The binder covered a largely acidic surface of a bacterial protein-tyrosine-phosphatase, where helices bearing aromatic and aliphatic side chains lay beside a loop and the C-terminal tail. The binder was a nanobody, numbered here sequentially along its chain. All structures and binding effects below were computed, so experiments might tell a different story.

Target sequence: MTKRVLFVCMGNICRSPAGEAVMRRFAQEYGADVVVESAGTHGYHVGKRPDPRMRAAAEARGYEMFSHARQVQPKDLEPGAYDLVLAMDTENHTYLHSLAKGTKSHIRMFGDYLDDRWPKDVPDPYYGEEEGFTEVLDMLEEGCPVILQTLVGEGIFEGEFDD

Starting nanobody: QVQLVESGGGLVQAGGSLKVSCAASGRTDRIKEVAWFRQAPGKEREFVSGIYNSGKTRYADSVKGRFTISRDNTKNTVSLQMDSLKPEDTAVYYCAAARVVIPRGSPLRWYRYWGQGTQVTVSS

Structure prediction before any mutation:
Amino acid sequence: MTKRVLFVCMGNICRSPAGEAVMRRFAQEYGADVVVESAGTHGYHVGKRPDPRMRAAAEARGYEMFSHARQVQPKDLEPGAYDLVLAMDTENHTYLHSLAKGTKSHIRMFGDYLDDRWPKDVPDPYYGEEEGFTEVLDMLEEGCPVILQTLVGEGIFEGEFDD
Amino acid sequence: QVQLVESGGGLVQAGGSLKVSCAASGRTDRIKEVAWFRQAPGKEREFVSGIYNSGKTRYADSVKGRFTISRDNTKNTVSLQMDSLKPEDTAVYYCAAARVVIPRGSPLRWYRYWGQGTQVTVSS
Repeated sequence: MTKRVLFVCMGNICRSPAGEAVMRRFAQEYGADVVVESAGTHGYHVGKRPDPRMRAAAEARGYEMFSHARQVQPKDLEPGAYDLVLAMDTENHTYLHSLAKGTKSHIRMFGDYLDDRWPKDVPDPYYGEEEGFTEVLDMLEEGCPVILQTLVGEGIFEGEFDD
Repeated sequence: QVQLVESGGGLVQAGGSLKVSCAASGRTDRIKEVAWFRQAPGKEREFVSGIYNSGKTRYADSVKGRFTISRDNTKNTVSLQMDSLKPEDTAVYYCAAARVVIPRGSPLRWYRYWGQGTQVTVSS
């Protein structure tokens, strides 16, 4: 009954932990029974807290980032581990298919859930300016509610009606 | 890409009626809810009424029984009929839309598309 979601980017210090934090907040607001986690394709930052710039941008919008970086493992991609695995960009997506040794329908691009005004890839903000971090959050705020409703359905969110 | 355009605002005497409309264009097939918000000078934007794709409706307590939200799917238009208007209804009225069904009391960030607003002024 509980749905499980994994966000994946390269280092697990910017985009995917932000995705974890934003999705968790929306899940709480929905009253949805969803567990959200994140991981990286690479192990450069294993054990570290999220990038301070990403944390600052997220906290300014009321999102809490408590994760510690970890590297995604083949077992994370096996049936029953996660209901949905979200790659932040095309390189992450390609890596995950290679690690899973084939195409898996539950491994999706985050961009698949965005309005077509956005690029397909969520840009890596690590080497950029402050605007990169706020852009990541803008994309996450647009996509995460759609993903949650796809996972848990619309009926539990309609709430009280007056008609 | 969804665009929302409000119309029908204006000046009306207390006790009168006014109808505001929101025309949606672009990629509207994924819109799950259209809602009206209003903002008076110096106040925060507040929910007024919403209509879901299912046809179910919601109303803020302050407007229940006086306002009626409706949808014309053939014209991609959502309208708000406002009856028994009061000076405290004076505000800019905004049309907003979301690609999800939104729980009562949710923050404004759930609505990703917004119109420019239309002024409604109720004189005594």

Mutations refer to the nanobody, and each design was built on and compared with the running best, initially this starting sequence.

## Design 1: R99Q+R112N

Predicted binding was weaker with R99Q+R112N, both in CDR3. R99 had hydrogen-bonded to the backbone of target Y113 and packed on V146, while R112 had formed a salt bridge with target E141. The variant could not be placed reliably, perhaps because it shed positive charge against an acidic surface.

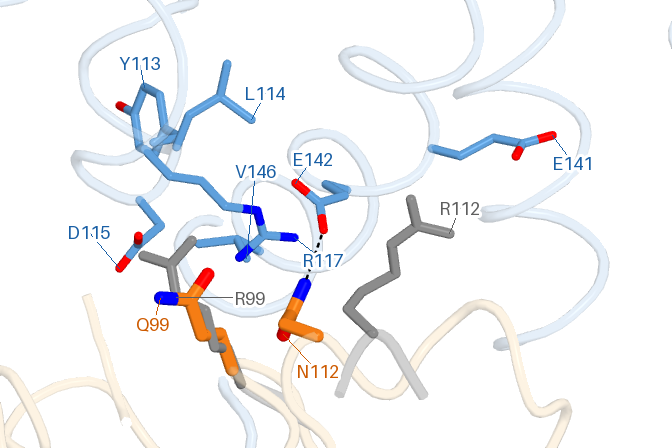
R99Q+R112N near target Y113, D115, E141 and V146, with old side chains gray, new ones orange and target residues blue. Dashes in these pictures mark polar contacts in a single prediction; the text counts only contacts that most of the models share.

## Design 2: Y59F+Y113N

Y59F+Y113N ranked lower. In CDR3, binder Y113 had hydrogen-bonded to target D115, which the shorter asparagine may not reach. Y59 in CDR2 had bonded to target D162 through its backbone, which phenylalanine preserves. No dependable pose emerged to test either idea.

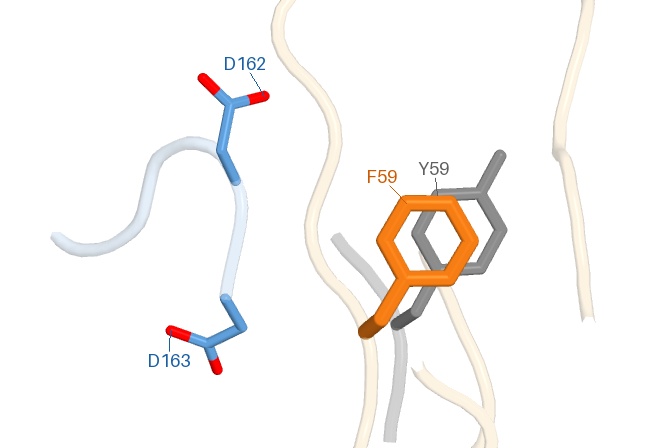
Y59F beside target D162 and D163.

## Design 3: S54A+R104G

Predicted affinity fell sharply with S54A+R104G, and the binder's placement became uncertain. S54 in CDR2 had only grazed target E158, but R104 in CDR3 had formed a salt bridge with target D162. Glycine removes that charge and can loosen a loop, making it the likelier cause.

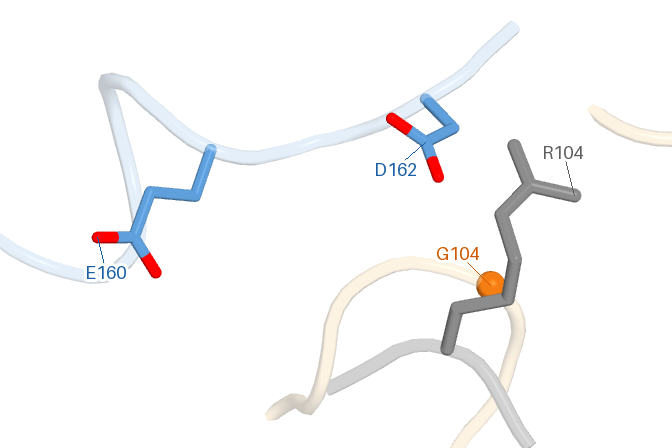
R104G with target E160 and D162.

## Design 4: Y59N+Y113S

The modelled interaction got weaker with Y59N+Y113S, again without a trustworthy pose. Serine has a hydroxyl but lacks the reach that let binder Y113 bond to target D115. Losing the ring at 59 might also have unsettled the backbone that met target D162.

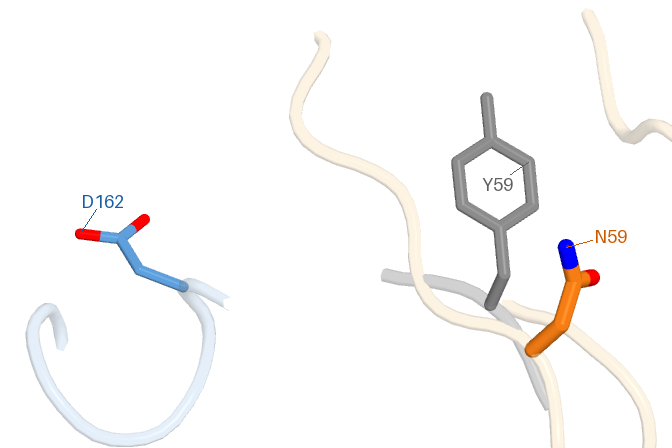
Y59N next to target D162.

## Design 5: K32A+W110D

K32A+W110D ranked far lower and gave no convincing complex. K32 in CDR1 had formed a salt bridge with target E154. W110 in CDR3 had nestled against target F26, Y30 and P145 and hydrogen-bonded to E29. Aspartate would leave that hydrophobic patch uncovered and bring negative charge near E29.

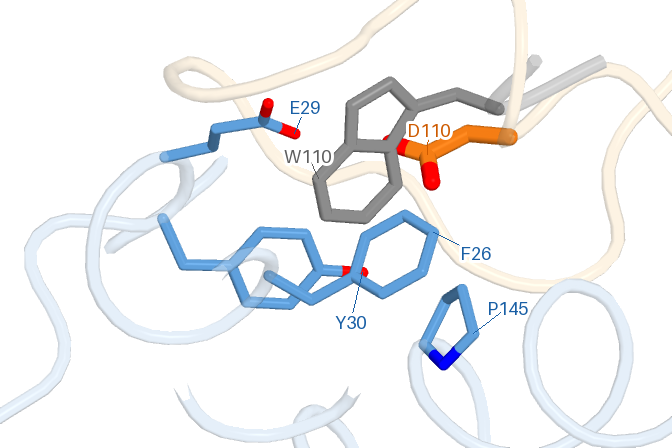
W110D, overlaid on the earlier design's pose, with target F26, E29, Y30 and P145.

## Design 6: Y59W+R99H

Y59W+R99H was predicted to diminish binding greatly, and its pose was unresolved. Histidine, shorter than arginine and mostly neutral, may have failed to reach the backbone of target Y113. The bulkier tryptophan could also have disturbed CDR2 near target D162.

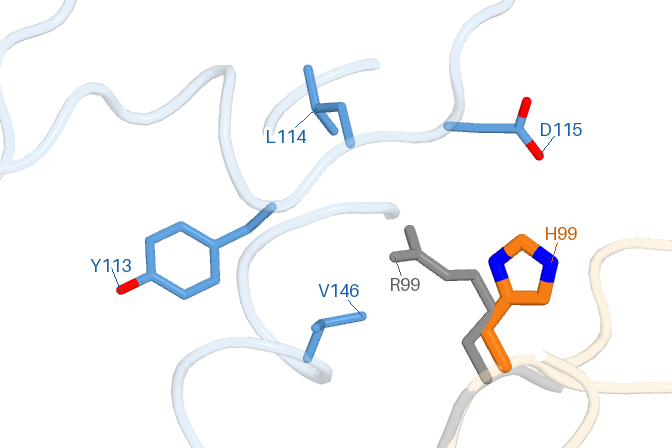
R99H among target Y113, L114, D115 and V146.

## Design 7: T57G+R112L

Predicted affinity fell with T57G+R112L. In CDR2, position 57 lost its backbone hydrogen bond to target D162, possibly through glycine's flexibility. L112 still rested on target E142 but could not form a salt bridge with E141. Elsewhere, binder V101, R104 and Y113 lost their contacts with target E154, D162 and D115, respectively.

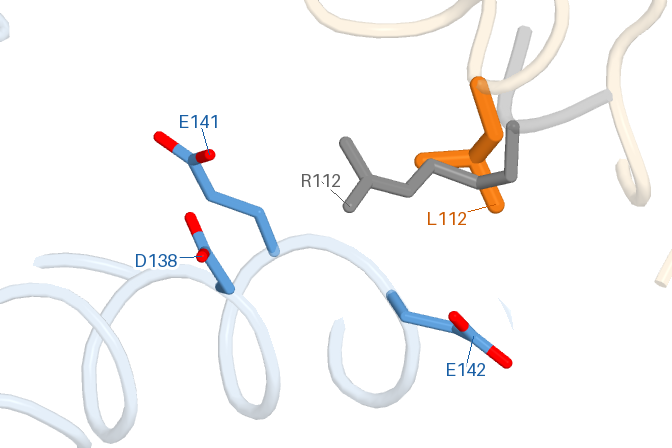
R112L facing target D138, E141 and E142.

## Design 8: R99I+V100P

Predicted binding was much weaker with R99I+V100P, which left the pose in doubt. Isoleucine cannot make the side-chain hydrogen bond of R99. Its CDR3 neighbor V100 had lain against target P145, V146 and Q149, and proline may have bent the loop away from that helix.

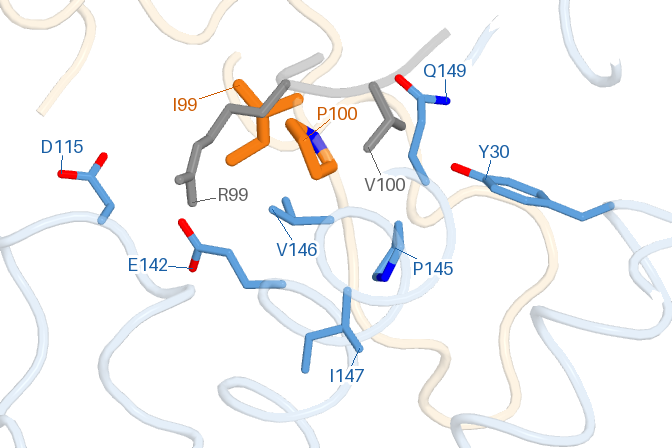
R99I+V100P, superimposed on the earlier design's pose, near target D115, P145, V146 and Q149.

## Design 9: Y52R+R112T

Y52R+R112T ranked higher and became the running best. In CDR2, Y52 had packed on target F161, whereas R52 only brushed F161 and E158. T112 stayed against target E142, giving up the E141 salt bridge but also an unfavorable approach to target R117. Binder R104 lost its bridge to target D162. These contacts did not readily explain the gain, though better placement of positive charge may have helped.

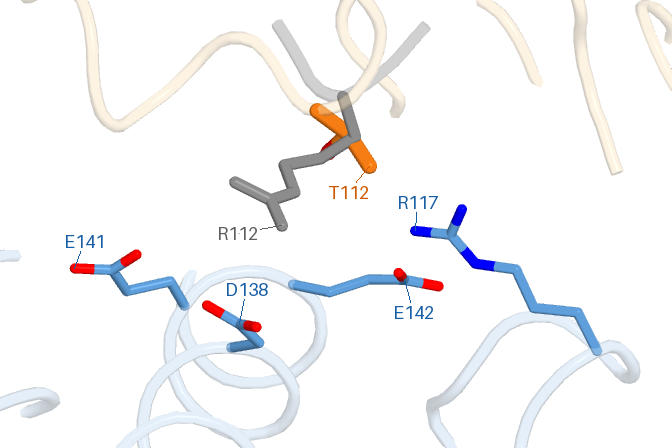
R112T with target R117, E141 and E142.

## Design 10: R58K+R99H

The modelled interaction weakened with R58K+R99H. In the running best, R99 had also formed a salt bridge with target E142. Histidine lost this and the bond to target Y113, only skimming D115 and V146, while binder Q1 lost its hold on target D115. New contacts, including CDR2 K58 on target F161 and K56 paired with target E158, apparently could not compensate.

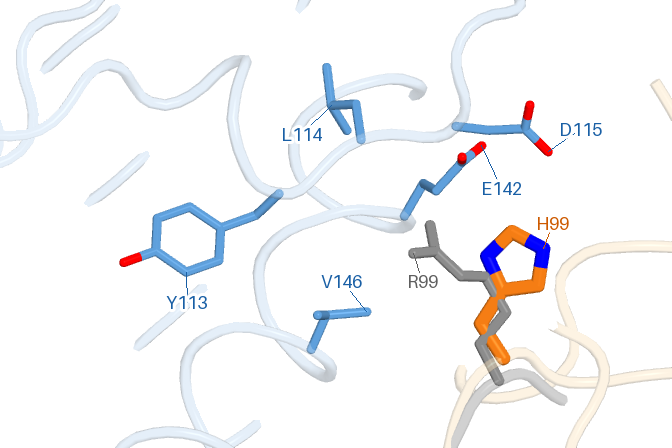
R99H near target Y113, D115, E142 and V146.

## Design 11: V101I+P107R

Predicted binding was essentially unchanged by V101I+P107R, both in CDR3, so the pair was not kept. I101 retained the backbone hydrogen bond to target Q149 and added packing on E154. Where proline had scarcely met target E29, R107 formed a salt bridge, but it also approached target R25. That repulsion may have offset the gains.

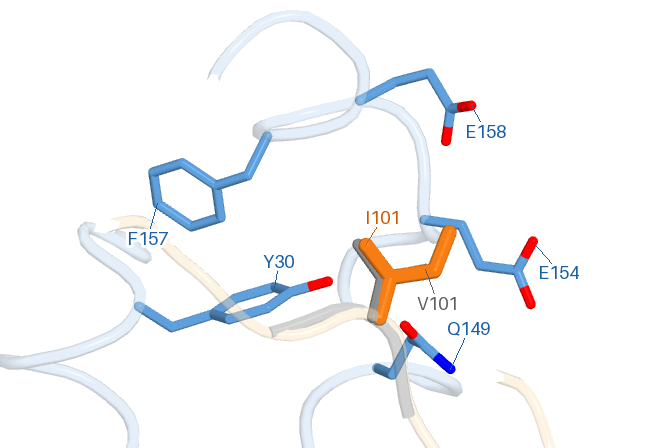
V101I with target Q149, E154 and F157.

## Design 12: V101I+I102V

Predicted affinity rose with V101I+I102V, making it the running best. I101 again bonded to target Q149 through its backbone, and now packed against both E154 and F157. The adjacent position 102 made only glancing contact with target F161 before and after. Isoleucine's extra carbon plausibly filled space at 101, although neither mutation was tested alone.

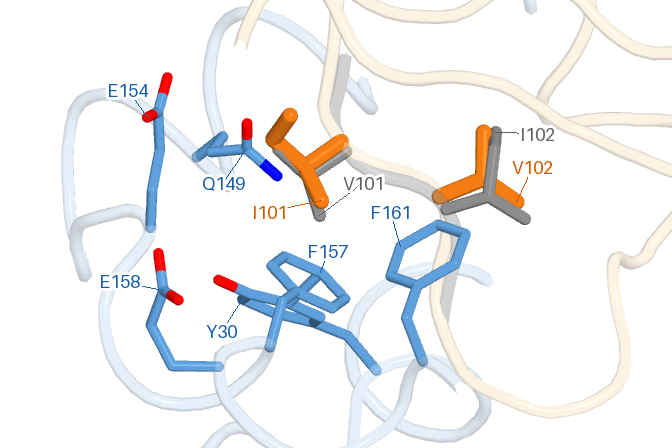
V101I+I102V beside target Q149, E154, F157 and F161.

## Design 13: R99D+I101L

R99D+I101L weakened predicted binding drastically, and no credible pose remained. Aspartate reversed the charge at 99, between target D115 and E142, inviting repulsion where there had been a salt bridge. Leucine branches differently from isoleucine and may have fitted less well against target E154 and F157.

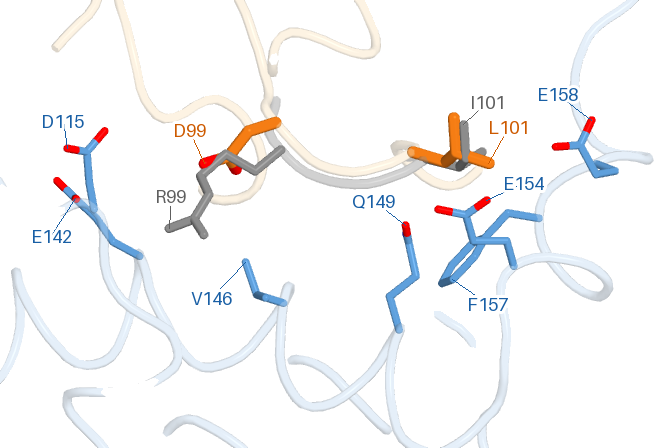
R99D+I101L with target D115, E142, E154 and F157.

## Design 14: R99L+R109E

With R99L+R109E, predicted affinity dropped steeply and the binder could not be positioned with confidence. Leucine removed the polar interactions of R99. R109 in CDR3 had packed on target R25 and F26, hydrogen-bonded to Y63 and formed a salt bridge with E29. Glutamate might suit R25, but would probably repel E29.

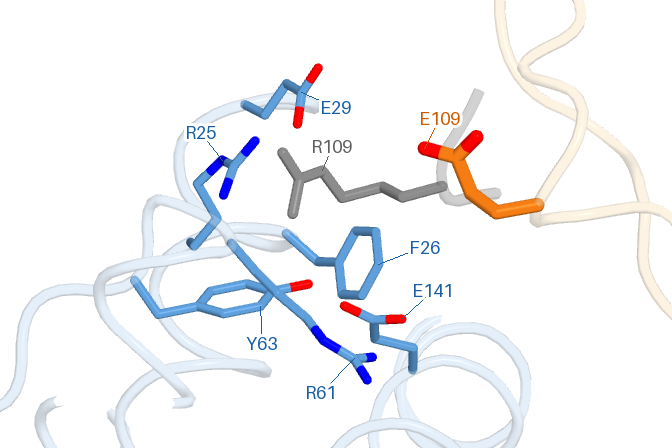
R109E among target R25, F26, E29 and Y63.

## Design 15: R52S+Y113R

R52S+Y113R ranked much lower. S52 still touched target F161 but lacked the hydrogen bond to the F157 backbone that R52 made in the running best. Binder R113 formed salt bridges with target D115 and E142, yet pressed against the like-charged R117, and R99 lost its own bridge to E142. The arginines may have competed, a cost that new bonds from binder T57 to the target's tail did not appear to repay.

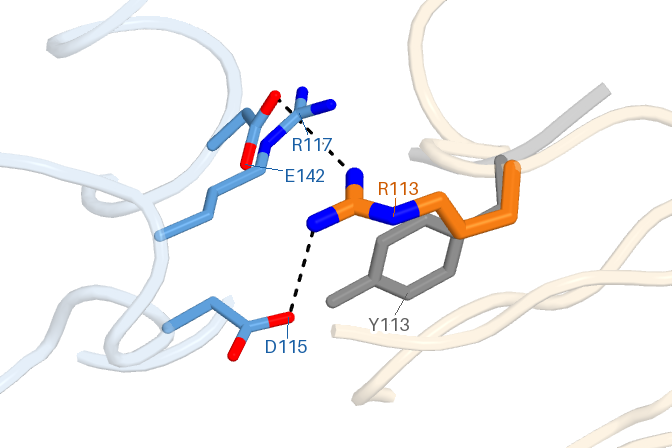
Y113R near target D115, R117 and E142.

## Design 16: R52I+P107L

R52I+P107L left predicted affinity about level and was not carried forward. I52 traded the hydrogen bond to target F157 for packing on E158, while staying on F161. L107 rested on target E29 as proline had. Binder K56, T57 and R58 gained contacts with the target's tail, perhaps balancing the lost bond.

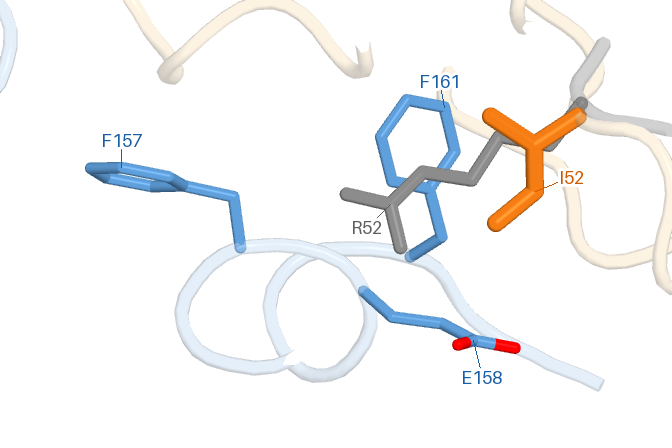
R52I with target F157, E158 and F161.

## The final design

Design 12 was the overall best. Carrying Y52R+V101I+I102V+R112T, it ranked far higher than the start, with moderate confidence in its modelled interface.

Final nanobody: QVQLVESGGGLVQAGGSLKVSCAASGRTDRIKEVAWFRQAPGKEREFVSGIRNSGKTRYADSVKGRFTISRDNTKNTVSLQMDSLKPEDTAVYYCAAARVIVPRGSPLRWYTYWGQGTQVTVSS

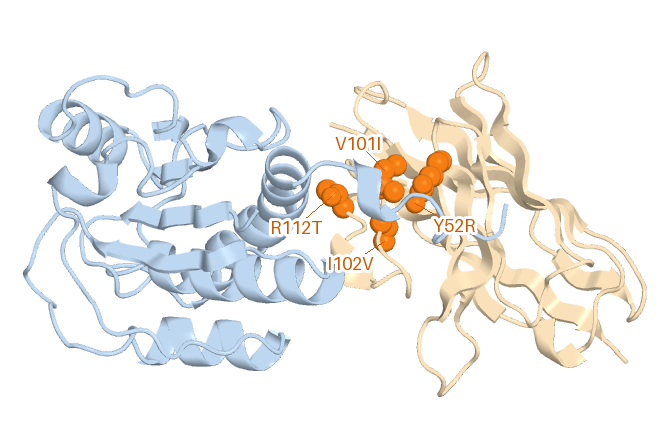
The final complex, with the target pale blue, the binder pale orange and side chains differing from the start as orange spheres.

## What this target wants

The predictions favored an interface carried by CDR3, with hydrophobic side chains on the helices and polar ones reaching nearby acids. Binder W110 covered target F26, Y30 and P145, and P103 met Y30 and F157. Binder V100 lay on target P145, V146 and Q149, with isoleucine at 101 against E154 and F157.

Arginine at 99 had the most consistent support: every design replacing it ranked lower, though each carried a second mutation. The predictions also favored keeping binder K32, R104 and R109 opposite target E154, the acidic tail and E29, respectively, and tyrosine at 113 for target D115. Arginine at 52 together with threonine at 112 was preferred to the starting pair, although 52 also accepted isoleucine in one combination.

The modelled results argued against acids at 99, 109 or 110, proline at 100, and glycine at 57 or 104. Extra positive charge was no sure gain either: designs that added arginine beside target R25 or R117 made new salt bridges without improving predicted binding.